Client: My target is a carboxypeptidase family protein from Dyadobacter, or possibly one domain of it.

Target sequence: MKRRQLLKLLGLASPTLLIAASCKEKLPTSPTIVTGKIIDEKGLPLEGAGLRLSGTNWKGFTPVPTFLSVTAESDKDGNYKLSQLIPKDTEVVSILSMATDKVPTGNQGYVPYVSRNNSFVPETAPVDIARENWGKTTTLNYQFIKQ

Starting nanobody: QVQLVESGGGLVQPGGSLRLSCAASGSDISLYPMGWYRQAPGKQRELVAHITRYGKTNYADSVKGRFTISRDNAKNTVYLQMNSLKPEDTAVYYCNEQKLYWDSDNQLQLKPTDSWGQGTQVTVSS

The predicted pose of the binder on its target:
């Protein structure tokens, strides 16, 4: 219990002091939400396409995740939603397609394209969620083209 | 395809300084972490300094406190200020655009891209 940890610290009886200290350090932020539609090469909704949302910081030269990656698969209408509270030590939040059993990617599968400036371009790198959009909803659409 | 041109190397006495430059074209470096690597004769290329997209820097222990990496995204250029140079710093120096990826074991990895410049020779000799 968080209150037991605070009470153990010097035996403080003042709930006002404990509340003030706790609020400064642990104010929640809104989740960062990424939503959108995934379509196939014919422009039809694609079910089962996968996306991964990741947060990164650094320890020396080593990139380290700041949260356990969250994943989503598109539904029968091609819609998906990713949601994550971004820890304060995160430097970069990014989204990248991933293979699923239903929608494999690569040479024999689908090639993902991501929407930029009202057109689809090949996904050659993860898409950065700009820091000003953390705690907000970003719409990001994909087209997976079957080879 | 990114093209990288390193410059600023030369011959310098121990204790001296050099400033290396890396001009990039065909890619916007503001989208990537950037690294300086060096390769001495007969050795593997090694990462000595790295700067993230947002300016966090990291260094190999052998150069920490002597080298400073920086970037000027408006000029699409990365720099390496090298101070208090030692003979063991003698190498060809390369800059590189780095990529983050998830490997087959779902571990986050950093690797250099396959695009390398010619490098710039740094020789530290009395």
């Amino acid at each position: 219990m968080k209150r037991r940890q605070l009470l153990k610290l010097l035996g403080l009886a003042s709930p006002t002091l404990l509340i003030a200290a706790s609020c400064k350090e642990k104010l929640p932020t809104s989740p960062t939400i990424v939503t959108g539609k995934i379509i196939d090469e014919k422009g039809l909704p694609l079910e089962g396409a996968g996306l991964r949302l990741s947060g990164t910081n650094w320890k020396g030269f080593t990139p380290v995740p700041t949260f356990l990656s969250v994943t989503a698969e598109s539904d029968k209408d091609g819609n998906y939603k990713l949601s994550q509270l971004i820890p304060k030590d995160t430097e970069v939040v990014s989204i990248l397609s991933m293979a699923t059993d239903k929608v494999p990617t690569g040479n024999q599968g689908y090639v993902p394209y991501v929407s930029r400036n009202n057109s689809f371009v090949p996904e050659t790198a993860p898409v950065d969620i700009a820091r000003e959009n953390w705690g907000k909803t970003t719409t990001l659409n994909y087209q997976f083209i079957k080879q | 395809q990114v093209q990288l041109v390193e410059s600023g190397g030369g011959l310098v006495q121990p204790g001296g300084s050099l400033r290396l430059s890396c001009a990039a074209s065909g890619s916007d470096i503001s989208l990537y972490p950037m690294g300086w690597y060096r390769q001495a004769p007969g050795k593997q290329r090694e990462l000595v300094a790295h700067i993230t997209r947002y300016g966090k820097t990291n260094y190999a222990d052998s150069v920490k406190g002597r080298f400073t990496i920086s970037r000027d995204n408006a000029k699409n250029t990365v720099y390496l200020q090298m101070n208090s140079l030692k003979p063991e710093d003698t190498a060809v120096y390369y800059c590189n655009e780095q990529k983050l990826y998830w490997d087959s074991d779902n571990q986050l990895q950093l690797k250099p891209t396959d695009s390398w410049g010619q490098g710039t020779q740094v020789t530290v000799s009395s």

How does this design sit?

Consultant: All structures and outcomes here are predictions, with no binding measurements behind them. Numbering runs sequentially along each chain, without an antibody scheme.

The nanobody gathers around the target's Trp58, Phe61 and Pro63. Framework residues Leu47 and Ala60 meet Phe61, His50 in CDR2 touches both aromatic rings, and Leu100 and Leu110 in CDR3 cover Trp58 and Pro63. CDR2 also supplies hydrogen bonds and a salt bridge.

Client: What does W102F do in CDR3?

Consultant: Predicted binding is unchanged. Phenylalanine keeps the tryptophan's contacts with target Arg52 and Ser54 and adds Leu96, while binder Lys99 gains a hydrogen bond to the backbone of target Thr124. The smaller ring seems adequate, but brings no advantage here, so Trp102 stays.

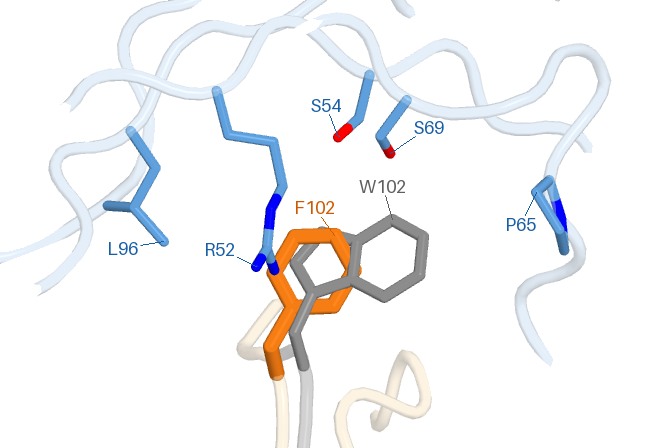
W102F, with the old side chain in gray, the new one in orange, and target residues including Arg52, Ser54 and Leu96 in blue. Here and below, any dashes link polar atoms that lie close in one sampled model; the text follows the consensus of the predictions, so the two can differ.

Client: And R53K, in CDR2?

Consultant: It performs about like the starting design in silico. Lysine loses the arginine's packing against target Asp128 but preserves the salt bridge, suggesting that the positive charge is what counts. Arg53 is retained.

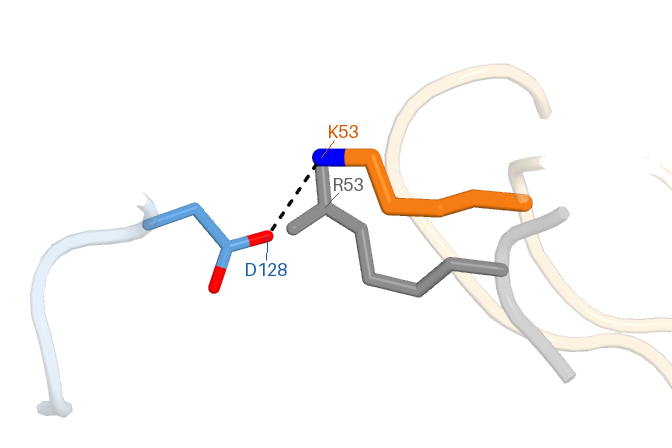
R53K beside target Asp128.

Client: What about L108P in CDR3?

Consultant: The modelled interface improves, making this the best design so far. Leucine touches target Thr56 and Pro63, whereas proline lies along Pro63, Val64 and Pro65. Its compact ring may fit that nonpolar stretch while restraining the loop. Nearby, binder Trp102 trades target Arg52 for Pro126, and binder Asn106 settles against Arg52.

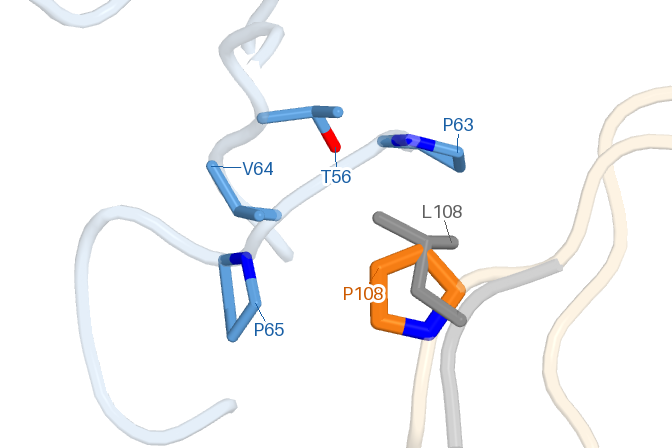
L108P with target Thr56, Pro63, Val64 and Pro65.

Client: With that proline in place, how does N106G fare?

Consultant: It is expected to neither help nor hurt, and is not adopted. Binder Asn106 rests against target Arg52 and hydrogen-bonds to it, while glycine hardly reaches it. That bond may be worth little, as is common when water can substitute.

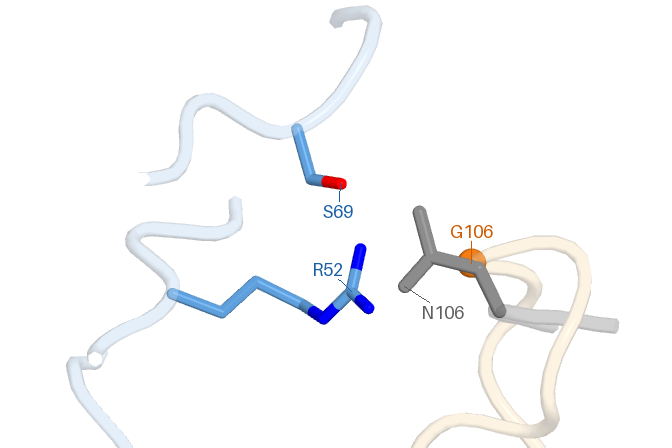
N106G near target Arg52 and Ser69.

Client: And Q107R, next door?

Consultant: Predicted binding stays level. The binder's glutamine only grazes target Pro65, and arginine finds no lasting partner, so the added charge appears to go unused. Gln107 remains.

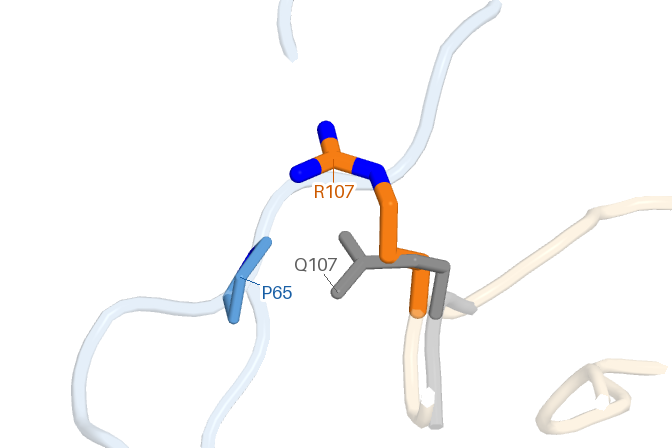
Q107R near target Pro65.

Client: What happens with K56F in CDR2?

Consultant: This mutation is predicted to impair binding, so Lys56 stays. Phenylalanine still lies against target Trp58 and Glu91, but cannot make the lysine's hydrogen bond to target Asn57. Removing a positive charge beside the acidic Glu91 may add to the cost.

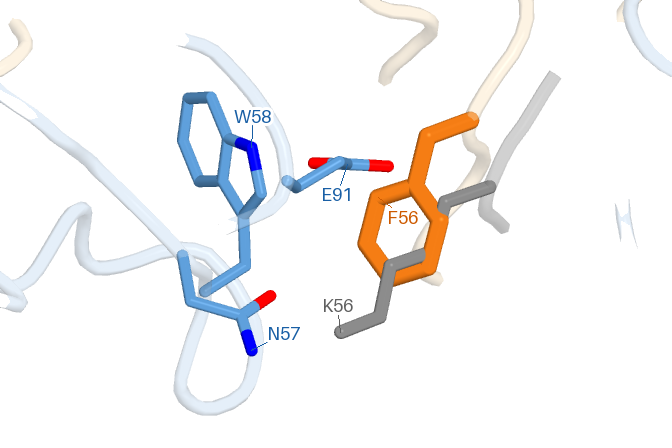
K56F with target Asn57, Trp58 and Glu91.

Client: How about Y59L?

Consultant: The modelled interface is no better or worse. Either side chain only brushes target Phe61, so this CDR2 position probably contributes little directly. The binder keeps Tyr59.

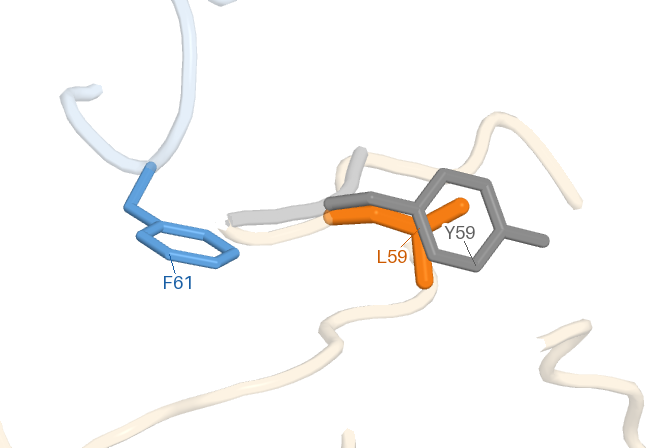
Y59L beside target Phe61.

Client: Back in CDR3, what does L110Q do?

Consultant: Predicted binding is improved, and L108P+L110Q becomes the best design so far. Leucine offers only nonpolar contact with target Trp58 and Pro63. Glutamine stays against Pro63 while hydrogen-bonding to Trp58 and the backbone of target Phe61, apparently satisfying polar groups within a greasy patch.

Binder Pro33, Lys56 and Leu100 also gain contacts with Trp58, though binder Asn106 loses its packing against target Arg52.

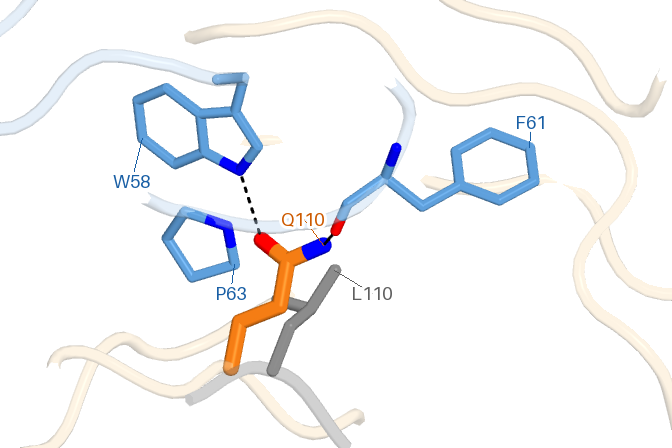
L110Q with target Trp58, Phe61 and Pro63.

Client: What if that design takes P108N?

Consultant: The modelled interface deteriorates sharply. Asparagine keeps target Pro63 and gains a hydrogen bond to Thr56, but gives up Val64 and Pro65. Binder Pro33 also leaves target Trp58. The new bond seems a poor exchange for proline's fit and rigidity.

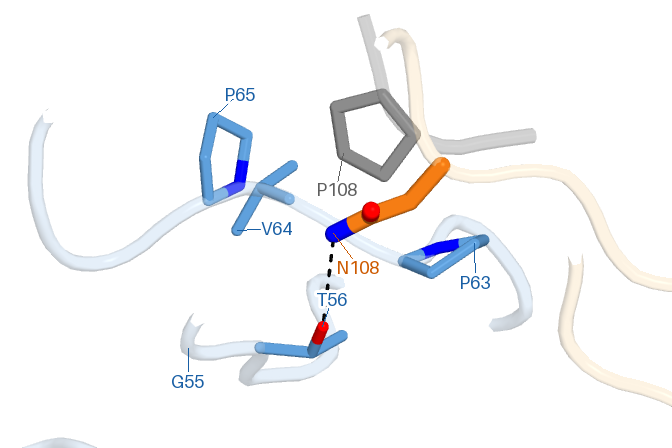
P108N with target residues including Thr56, Pro63, Val64 and Pro65.

Client: And P108R?

Consultant: This variant underperforms the best design so far in silico. Arginine touches target Thr56 and Pro63 and hydrogen-bonds to the threonine, but Val64 and Pro65 are again lost, as is the bond from binder Asn106 to target Arg52. A long, flexible side chain apparently cannot stand in for the ring, so Pro108 stays.

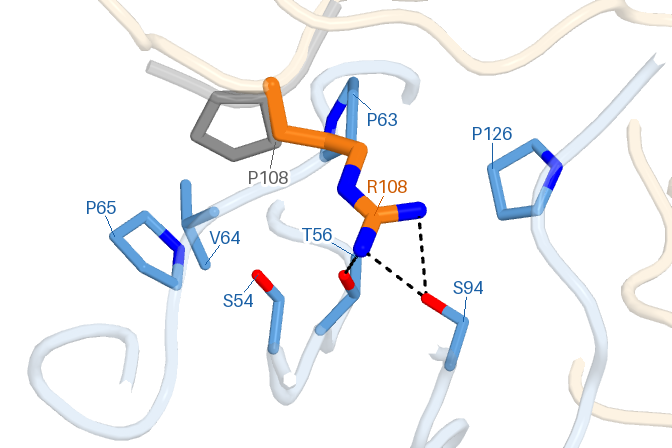
P108R amid target residues including Thr56, Pro63, Val64 and Pro65.

Client: K99D reverses a charge in CDR3. What follows?

Consultant: Predicted binding is essentially the same, and Lys99 remains. In this design the lysine merely skims target Thr124 and Ala125, and aspartate makes no persistent contact. Elsewhere, binder Tyr54 gains packing against target Asp128 while binder Pro33 loses target Trp58, shifts that may be minor or cancel out.

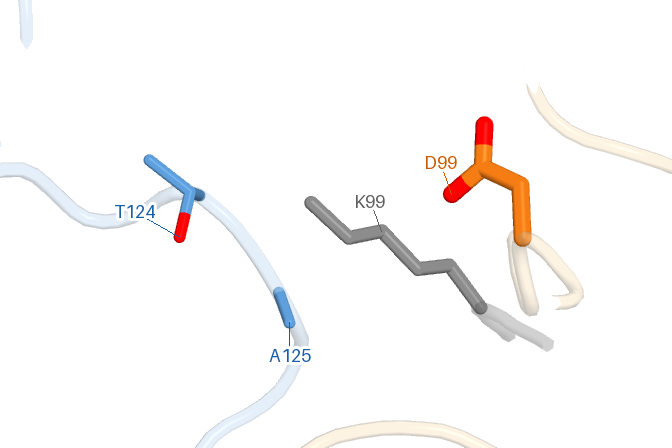
K99D near target Thr124 and Ala125.

Client: How does L100F compare?

Consultant: It is expected to hurt, and is set aside. Leucine touches target Thr56, Trp58 and Pro63 together. Phenylalanine misses Pro63, and binder Lys56 loses contact with target Glu91. The flat, bulkier ring probably fits this spot less well than a branched chain.

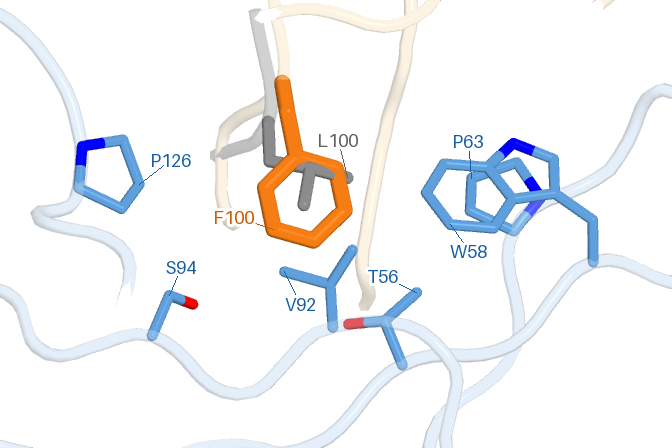
L100F with target residues including Thr56, Trp58 and Pro63.

Client: And L100R?

Consultant: It roughly matches the best design so far in silico. Arginine keeps target Trp58 and loses Thr56 and Pro63, but forms a hydrogen bond to Ser94 and a salt bridge with Asp128. Binder Tyr54 meanwhile loses its own hydrogen bond to Asp128. The new polar contacts plausibly offset these losses, something phenylalanine cannot offer. Leu100 is kept.

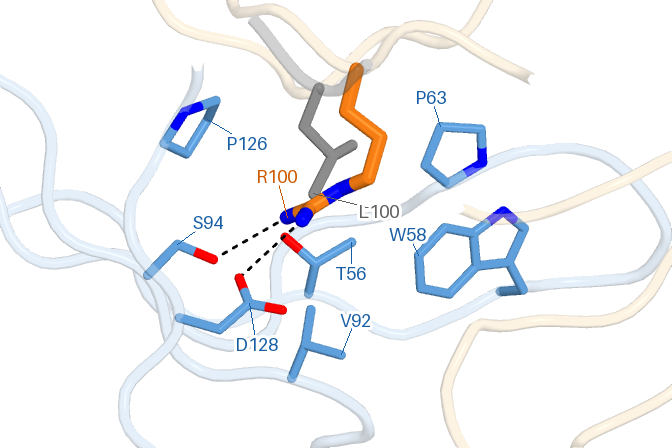
L100R with target residues including Trp58, Ser94 and Asp128.

Client: What does W102F do on top of L108P+L110Q?

Consultant: Here it outperforms that design in silico and is carried forward. Both rings touch target Ser54 and Pro126, but phenylalanine exchanges Leu96 for Ser94. Binder Asn106 regains packing against target Arg52 and binder Pro108 reaches target Thr56, although binder Lys56 parts from target Glu91.

The same mutation is neutral in the starting design, so the smaller ring may let the altered CDR3 settle more closely. A mutation's value can depend on its neighbours.

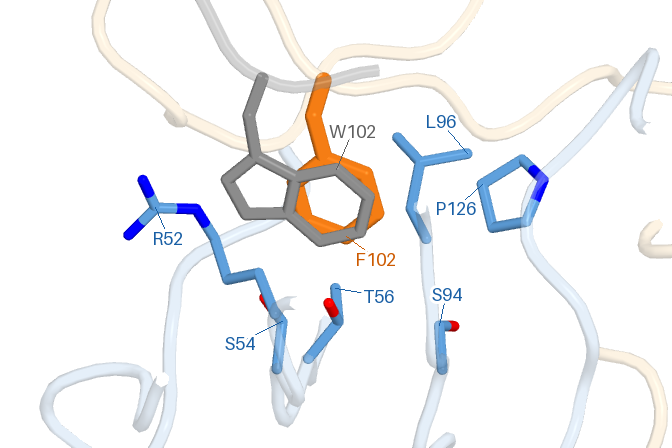
W102F with target residues including Ser54, Ser94, Leu96 and Pro126.

Client: With Phe102 in place, what about P108L, which restores the original residue?

Consultant: Predicted binding is greatly reduced, so the proline stays. Leucine holds only target Thr56, letting go of Pro63, Val64 and Pro65. Binder Phe102 swaps target Ser94 and Pro126 for Arg52, against which binder Asn106 no longer packs. A hydrogen bond gained between binder Gln110 and the target's Phe61 backbone does not compensate. Such widespread changes suggest that proline organizes the loop.

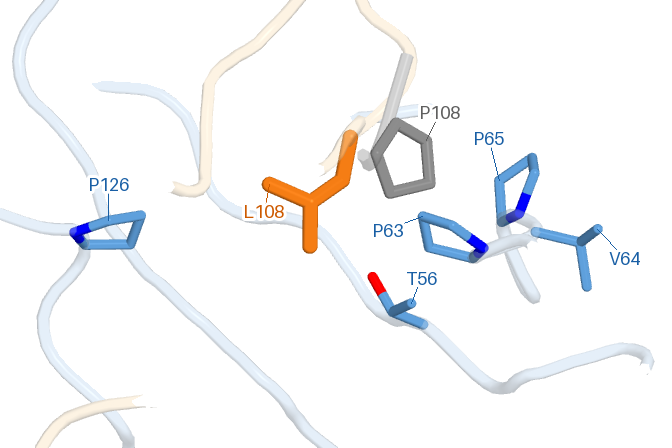
P108L with target Thr56, Pro63, Val64, Pro65 and Pro126.

Client: How does Q107L fare?

Consultant: It makes no appreciable difference to predicted binding and is not kept. Leucine, like glutamine, only skirts target Pro65. Binder Tyr54 gains a hydrogen bond to the backbone of target Arg131, and the contacts do not explain why that brings no benefit.

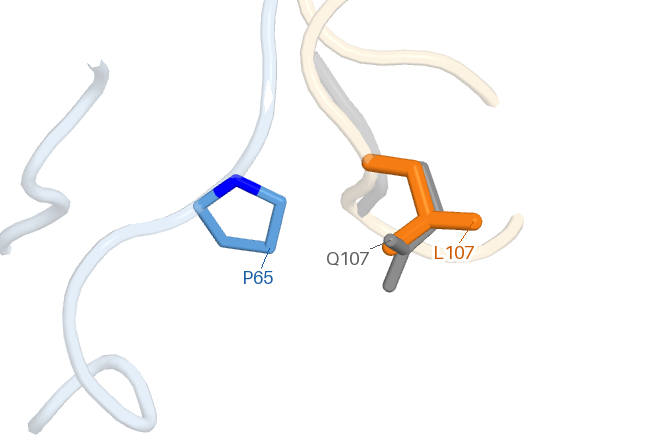
Q107L beside target Pro65.

Client: Which design is best overall?

Consultant: W102F+L108P+L110Q. It far outperforms the starting nanobody in silico, and its interface is predicted with confidence.

Final sequence: QVQLVESGGGLVQPGGSLRLSCAASGSDISLYPMGWYRQAPGKQRELVAHITRYGKTNYADSVKGRFTISRDNAKNTVYLQMNSLKPEDTAVYYCNEQKLYFDSDNQPQQKPTDSWGQGTQVTVSS

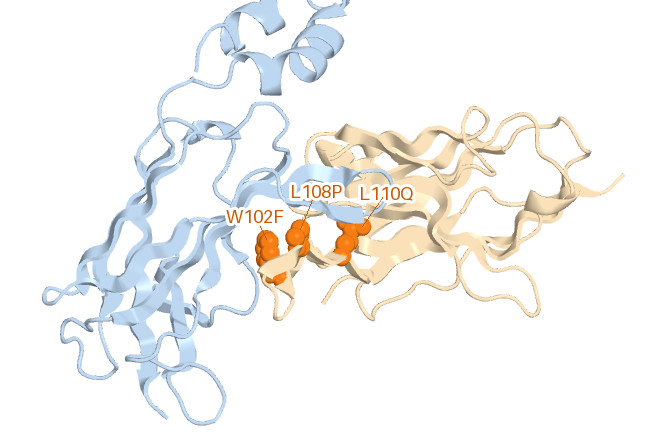
The final complex, with the target in pale blue, the binder in pale orange, and the side chains of W102F+L108P+L110Q as orange spheres.

Client: So what does this target want from a binder?

Consultant: The predictions favor close coverage of the target's stretch from Thr56 to Pro65. In CDR3, that means proline at 108 along target Pro63 to Pro65, glutamine at 110 to hydrogen-bond with target Trp58, and, with those present, phenylalanine over tryptophan at 102. Leucine suits position 100, though arginine does about as well through different contacts.

In CDR2, they favor a positive side chain at 53 for target Asp128 and lysine at 56 for target Asn57. Binder Leu47, His50, Thr52, Asn58 and Ala60 surround the target's Trp58 and Phe61, but no variant tests them. Binder positions 59, 99, 106 and 107 tolerate the substitutions tried without gaining from them.

The predictions argue against phenylalanine at 56 or 100 and, above all, against replacing Pro108, even in return for a new hydrogen bond.